# Fitting a helical minibinder to a DUF2116 zinc-ribbon protein

One arginine stands out at this site, a positive charge on a loop beside a patch of isoleucine, leucine and phenylalanine side chains. It belongs to our target, a DUF2116 family Zn-ribbon domain-containing protein from a Rikenellaceae bacterium.

Here is the target sequence: MGICKECGKELRGRSDKKFCSDMCRNSFHNKKRKTELIRIAEVNRILLRNNRIFNKFISEDEVFIDINQAIDEGVDLTHFTSIQINPSGETCFVCYDIGFIIKSRNMIKITKMSNS

And here is the 80-residue minibinder we start from: SFYRASREAMRRLRDRLAARLAPDEPVTLDQVLDAGEELKRENPEETVANNVYQLAAHAIFARNPDGMTLAEFIEELARQ

Predicted complex (target, then binder):
């Protein structure tokens, strides 16, 4: 590619050059880092909201709730921090210290996670 | 990993629905869940994939309560 990734000006010199100056290279990478940090913060906000809502429902180590009830409270089921397979082979979608398992079309089980 | 299995599962669901519906045709939550159940019966050992069908379906339809065409559903599915 014969143009600067940051400013769009024509590049001169070596064929492997990507930026016309150190200023453009630094600006490009700073913008990329900032965009990544904004994205990470938004995802974390959603995950914390999920976790907070689950904590409202959980009165014991685990609780069954209606999936539509969870969604109505504001849970975003498409966001989780990790996936674990429990000893019975079930997939658990983890939001920090609480996970959820899909049990049927209309039911999820939420459960406290522990580190062994 | 889950993301590779999830992407393949979403492709299978897309292909199953596209075989039955035109892109501008409405799709319902029940149609998506039924297609997912068919895929579950065909591949019962793929527990992660089988959960992905329900997870995606419920999440997408919760965000689009007025309904959507197949093309719109496929676009939403790709965002997962």
């Amino acid at each position: 590619m014969g143009i600067c990734k940051e400013c769009g000006k024509e590049l001169r010199g070596r064929s492997d050059k990507k930026f016309c100056s150190d200023m453009c290279r630094n600006s490009f990478h700073n913008k990329k880092r900032k965009t990544e940090l904004i994205r990470i913060a938004e995802v974390n906000r959603i995950l914390l909201r999920n976790n907070r809502i689950f904590n409202k429902f959980i009165s014991e180590d685990e609780v069954f709730i209606d999936i539509n009830q969870a969604i109505d409270e504001g849970v975003d089921l498409t966001h989780f921090t990790s996936i674990q397979i429990n000893p019975s082979g079930e997939t658990c979608f983890v939001c920090y210290d609480i996970g959820f398992i899909i049990k049927s079309r209309n039911m999820i089980k939420i459960t406290k996670m522990s580190n062994s | 990993s889950f993301y590779r299995a999830s992407r393949e599962a979403m492709r299978r669901l897309r292909d199953r629905l596209a075989a039955r519906l035109a892109p501008d045709e409405p799709v319902t939550l029940d149609q998506v869940l039924d297609a997912g159940e068919e895929l579950k019966r065909e591949n019962p050992e793929e527990t992660v994939a089988n959960n992905v069908y329900q997870l995606a379906a419920h999440a997408i339809f919760a965000r689009n309560p007025d309904g959507m065409t197949l093309a719109e559903f496929i676009e939403e599915l790709a965002r997962q």

Every structure and binding outcome that follows is computed by a prediction model, not measured.

In the starting complex, that arginine, Arg105, meets the binder's second helix, forming salt bridges with Asp30 and Asp34 and resting against Leu33. The binder's third helix lies across the hydrophobic patch, presenting Asn51, Gln54, Leu55, His58 and Ala62.

## The face of the third helix

We begin with H58R. The binder's His58 leans on target Ile67 and hydrogen-bonds to the backbone of Arg105. With arginine in its place, predicted binding is essentially unchanged. The new side chain cannot be placed reliably, so we cannot say whether it takes over those contacts, and we keep the starting design.

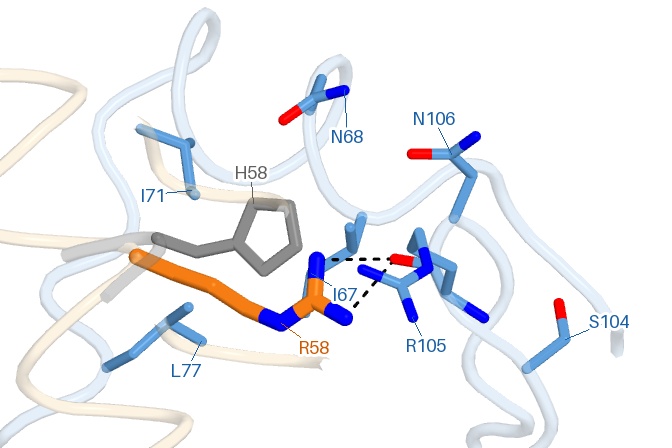
The H58R swap, with the old side chain in gray, the new one in orange, and target residues including Ile67 and Arg105 in blue. Only one of the repeated predictions is pictured each time, with dashes for its possible hydrogen bonds; the text counts only contacts that most of the models share.

Next comes V48F/R63Y. The binder's Val48 only grazes target Ile85 and Thr91, and its Arg63 has no lasting partner. This design comes out behind in the prediction. Its geometry is uncertain, and although a phenyl ring might crowd the target's strands, either swap could be responsible.

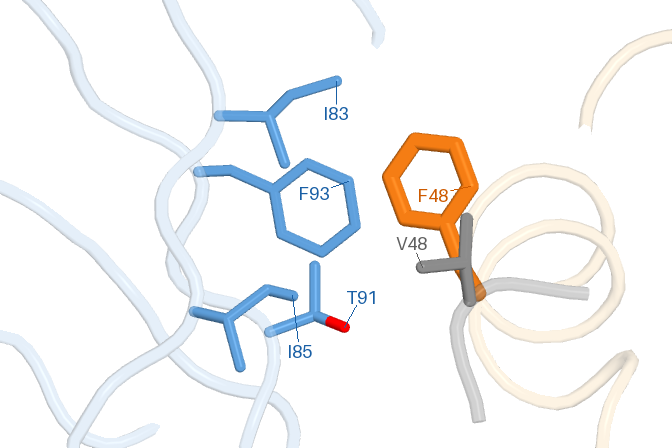
V48F beside target Ile83, Ile85, Thr91 and Phe93.

Now consider L55R/H58Q. Along with the histidine by Ile67, this replaces the binder's Leu55, which nestles among target Leu77, Phe93, Phe100 and Ile102. The result is a predicted loss, with neither new residue clearly positioned. Burying a charge among oily side chains is usually costly, which makes the arginine a reasonable suspect, though the glutamine may contribute.

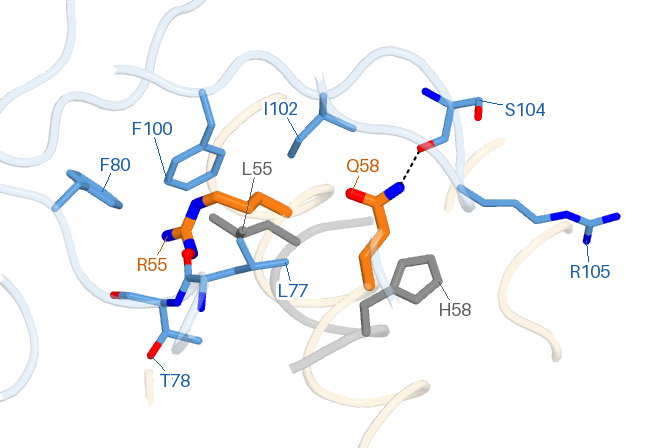
L55R/H58Q with target Leu77, Phe100, Ile102 and Arg105.

What about L55I/H58M, which puts nonpolar residues at those same positions, over the patch and beside target Ile67? It is a poorer predicted binder than the start, and gives no dependable picture of its contacts. Hydrophobicity alone appears insufficient: isoleucine branches closer to the backbone than leucine, and methionine lacks histidine's hydrogen-bonding ring.

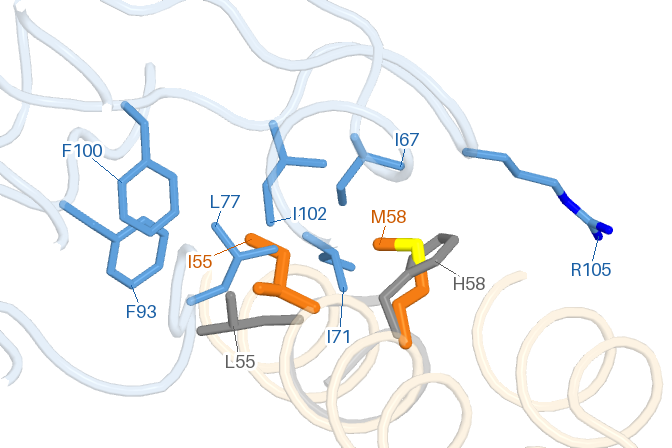
L55I/H58M laid onto the earlier design's pose, near target Ile67, Leu77, Phe93 and Phe100.

## The rim at target Asp76 and Thr78

R63N changes only the binder's Arg63, which sits farther along the third helix without a steady hold on the target. The prediction stays about level. Asparagine finds no partner either, suggesting that this position contributes little in the present setting, and the swap is not kept.

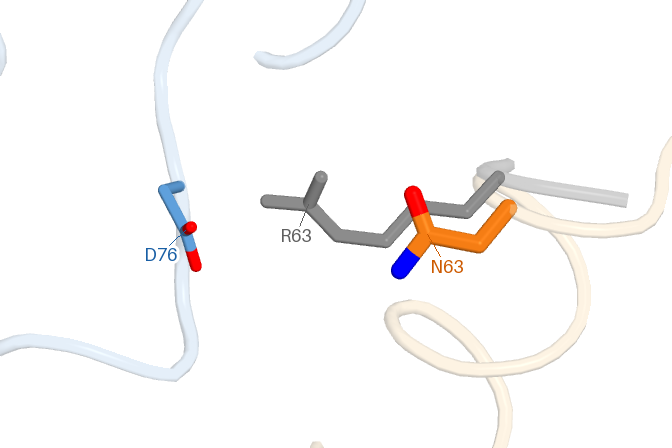
R63N near target Asp76.

Q80F takes us to the binder's last residue, a glutamine that brushes target Thr78. Here we get a predicted gain. The phenylalanine packs against Thr78, plausibly offering more surface to its methyl group. Elsewhere, binder Val52 picks up contact with target Phe93, while binder Phe2 lets go of the target's own Phe80. This becomes the best design so far, and we build on it.

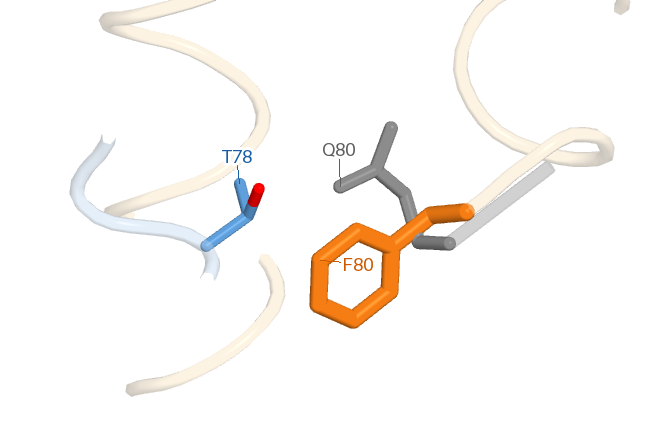
Q80F beside target Thr78.

## The hydrophobic patch and its neighbors

With Q80F in place, we see H58R again, replacing the histidine that touches target Ile67 and the Arg105 backbone. Predicted binding is sharply reduced. The arginine has no well-defined position, and the contacts do not explain why a previously neutral swap now costs so much. A swap's effect can evidently depend on the rest of the sequence.

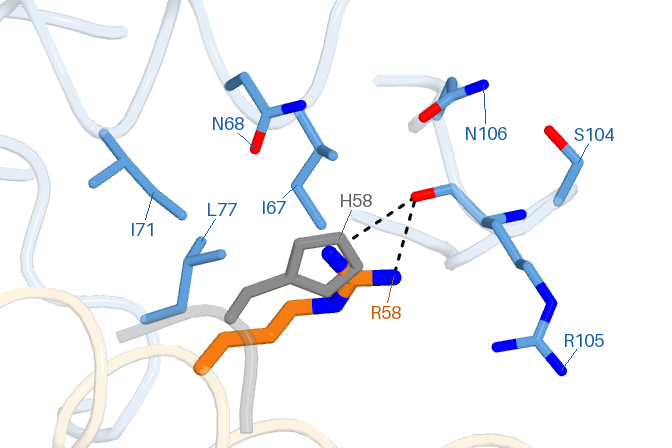
H58R among target Ile67, Asn68, Ile71 and Arg105.

V48K/L55F alters the binder's Val48, by now settled against target Ile83 and Thr91, and its Leu55 in the middle of the patch. The design comes out far behind the best design so far. Without a trustworthy pose we can only infer why: lysine brings charge to a largely nonpolar contact, and phenylalanine may be too bulky for the leucine's place.

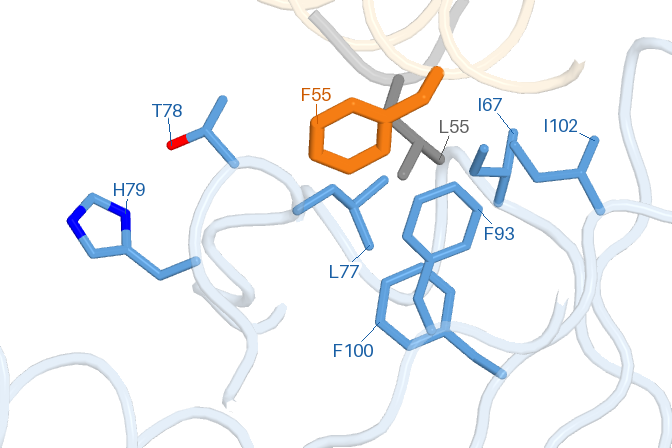
L55F among target Leu77, Phe93, Phe100 and Ile102.

Then we have V52Q/A59S. On the binder, Val52 rests on target Phe93, and Ala59 lightly touches target Ile71 and Thr78. Together these swaps are expected to reduce affinity. Their placement is unresolved, but both add polar groups near hydrophobic surface, where shedding water may bring little in return.

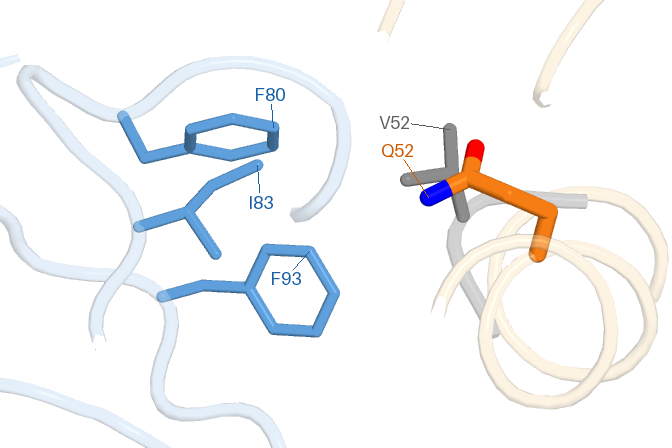
V52Q near target Phe80, Ile83 and Phe93.

V52I/L55M makes conservative changes to the binder's valine and leucine, which both contact target Phe93. Predicted binding is reduced, and the new contacts remain uncertain. Since both positions stay hydrophobic, the cause may lie in shape, either isoleucine's extra bulk or methionine's longer, more flexible chain.

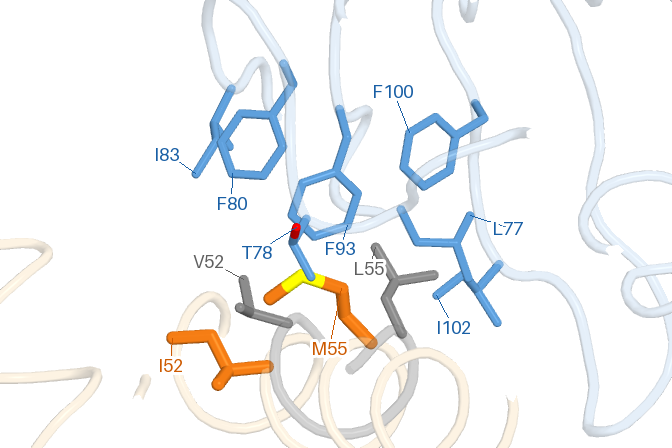
V52I/L55M with target Leu77, Phe80, Phe93 and Ile102.

## Around target Arg105

L33D/H58F approaches this arginine from both helices. Binder Leu33 lies against it, while binder His58 bonds to its backbone and touches Ile67. The outcome is a large predicted loss, with no reliable arrangement for either replacement. An aspartate near an arginine may sound attractive, but this pair probably gives up both nonpolar packing and a hydrogen bond, and we cannot separate those costs.

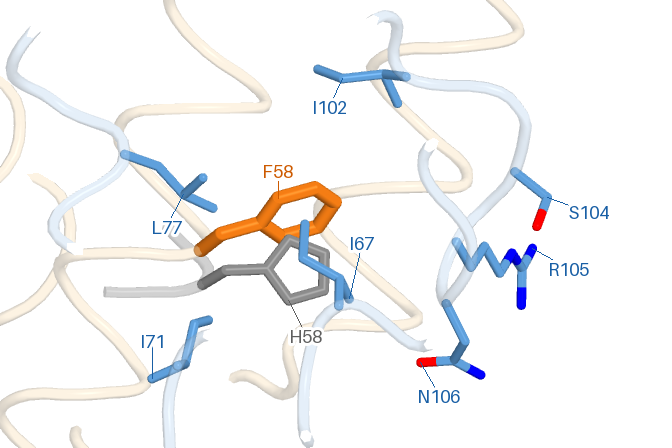
H58F near target Ile67, Ile71, Ser104 and Arg105.

D34E keeps the negative charge of the binder's Asp34, a salt-bridge partner of Arg105, and adds one methylene group. It makes a much poorer predicted binder. Where the glutamate sits is unclear, but because charge is conserved, the likely issue is reach or flexibility. The design carrying only Q80F remains the best design so far.

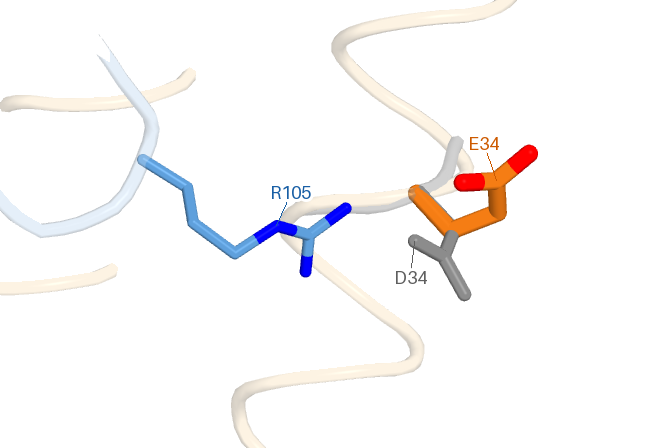
D34E laid onto the earlier design's pose, beside target Arg105.

## From target Ile71 across to Phe93

Back on the binder's third helix, take Y53L/A59M. Tyr53 makes no persistent contact with the target, and Ala59 only just reaches target Ile71 and Thr78. Predicted binding is greatly improved, and both swaps are carried forward.

Met59 now lies against target Ile71, Asp76 and Leu77, while Leu53 stays out of contact. Salt bridges also appear from binder Glu37 to target Arg105 and from binder Arg63 to target Asp76. Methionine plausibly fills space that alanine leaves empty, although Leu53 could help indirectly, through the binder's own packing.

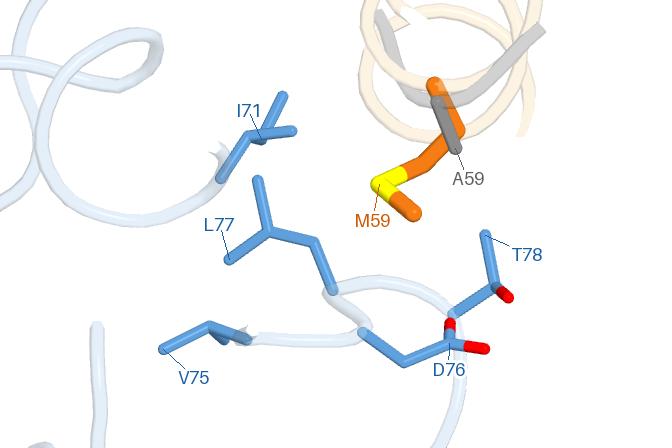
A59M with target Ile71, Val75, Asp76, Leu77 and Thr78.

On that background, L55Y changes only the binder leucine surrounded by target Leu77, Phe93, Phe100 and Ile102. This swap is expected to reduce affinity severely. No convincing pose emerges for the tyrosine, whose large ring and hydroxyl probably suit this hollow poorly. That fits the earlier designs, which all fall behind when Leu55 is among the residues replaced.

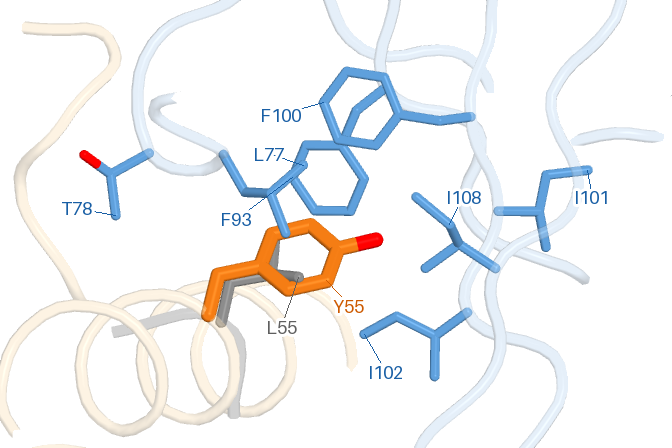
L55Y among target Leu77, Phe93, Phe100 and Ile102.

In F2L/R63E, the binder positions are Phe2, which skims target Ile83, and Arg63, now paired with target Asp76. The prediction puts this design far behind and leaves both new side chains unplaced. Glutamate would face a like charge, so repulsion is a plausible reason, though F2L may share the blame. The earlier, harmless R63N introduces no negative charge and has no salt bridge to break.

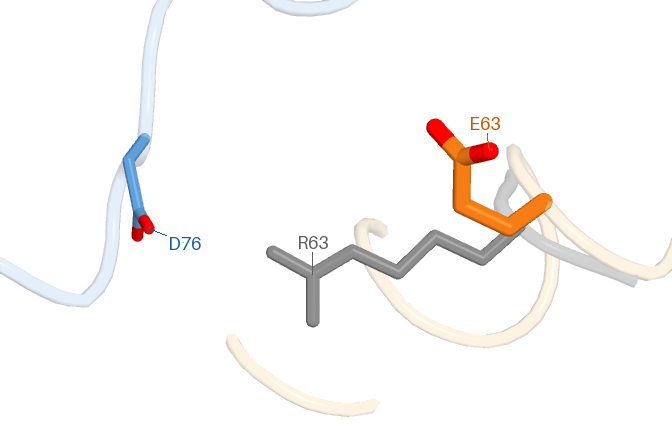
R63E laid onto the earlier design's pose, near target Asp76.

V52R/F80Q replaces the binder valine that sits on target Phe93 and returns the binder's terminal phenylalanine, lying against target Thr78, to glutamine. The pair comes out ahead in the prediction and becomes the best design so far. Arg52 spans target Phe80 and Phe93, while Gln80 once more only brushes Thr78. Arginine's long chain and flat, charged tip can lie favorably against aromatic rings, which may outweigh the lost terminal packing, but neither swap is tested alone here.

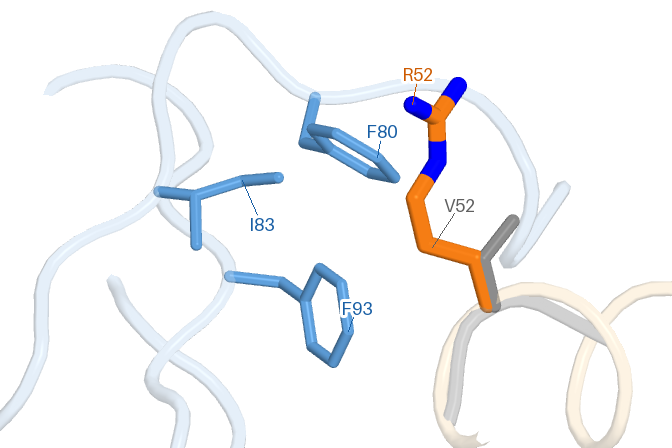
V52R beside target Phe80, Ile83 and Phe93.

H58R/R79Q combines a change at the binder histidine by target Ile67 and Arg105 with one at Arg79, a fourth-helix residue with no regular target contact. The result is a predicted loss. Arg58 keeps both the Ile67 packing and the backbone hydrogen bond, yet the binder loses contacts elsewhere: Glu37 with target Arg105, Asn51 with target Ile102, and Ala62 with target Ile71. Perhaps the longer side chain shifts the binder in this background, though R79Q cannot be excluded.

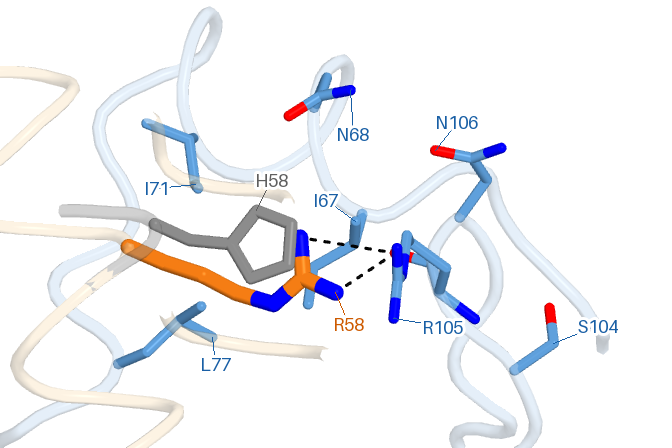
H58R with target Ile67, Ile71, Ser104 and Arg105.

## The interface as a whole

The best design overall is the one produced by V52R/F80Q, a far better predicted binder than the start, with a confidently modelled interface. Because position 80 has returned to glutamine, its net changes are V52R/Y53L/A59M.

Its sequence is: SFYRASREAMRRLRDRLAARLAPDEPVTLDQVLDAGEELKRENPEETVANNRLQLAAHMIFARNPDGMTLAEFIEELARQ

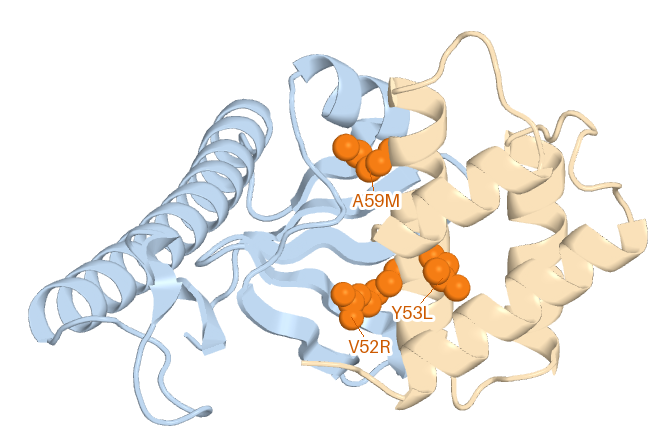
The final complex, with the target in pale blue, the binder in pale orange, and side chains that differ from the start as orange spheres.

So what does this target want? The predictions favor a helix across its hydrophobic patch, with leucine at binder position 55 among target Leu77, Phe93, Phe100 and Ile102. Around that center, they favor longer side chains at binder positions 59 and 52: methionine reaching target Ile71 and Leu77, and arginine lying over target Phe80 and Phe93, although each arrives with a companion swap. The binder's small Val48 and Ala62 cover the edges, its Asn51 hydrogen-bonds to target Thr91, and its Gln54 rests on target Ile102.

At target Arg105, the predictions favor the binder's acidic Asp30, Asp34 and Glu37, with Leu33 for packing and His58 for the backbone hydrogen bond. They argue against lengthening Asp34 or putting tyrosine at 55, and arginine at 58 is neutral at best. More tentatively, since the evidence comes from paired swaps, they discourage other replacements for Leu55, bulk or charge at 48, and an acid at 33 or at 63, the position facing target Asp76.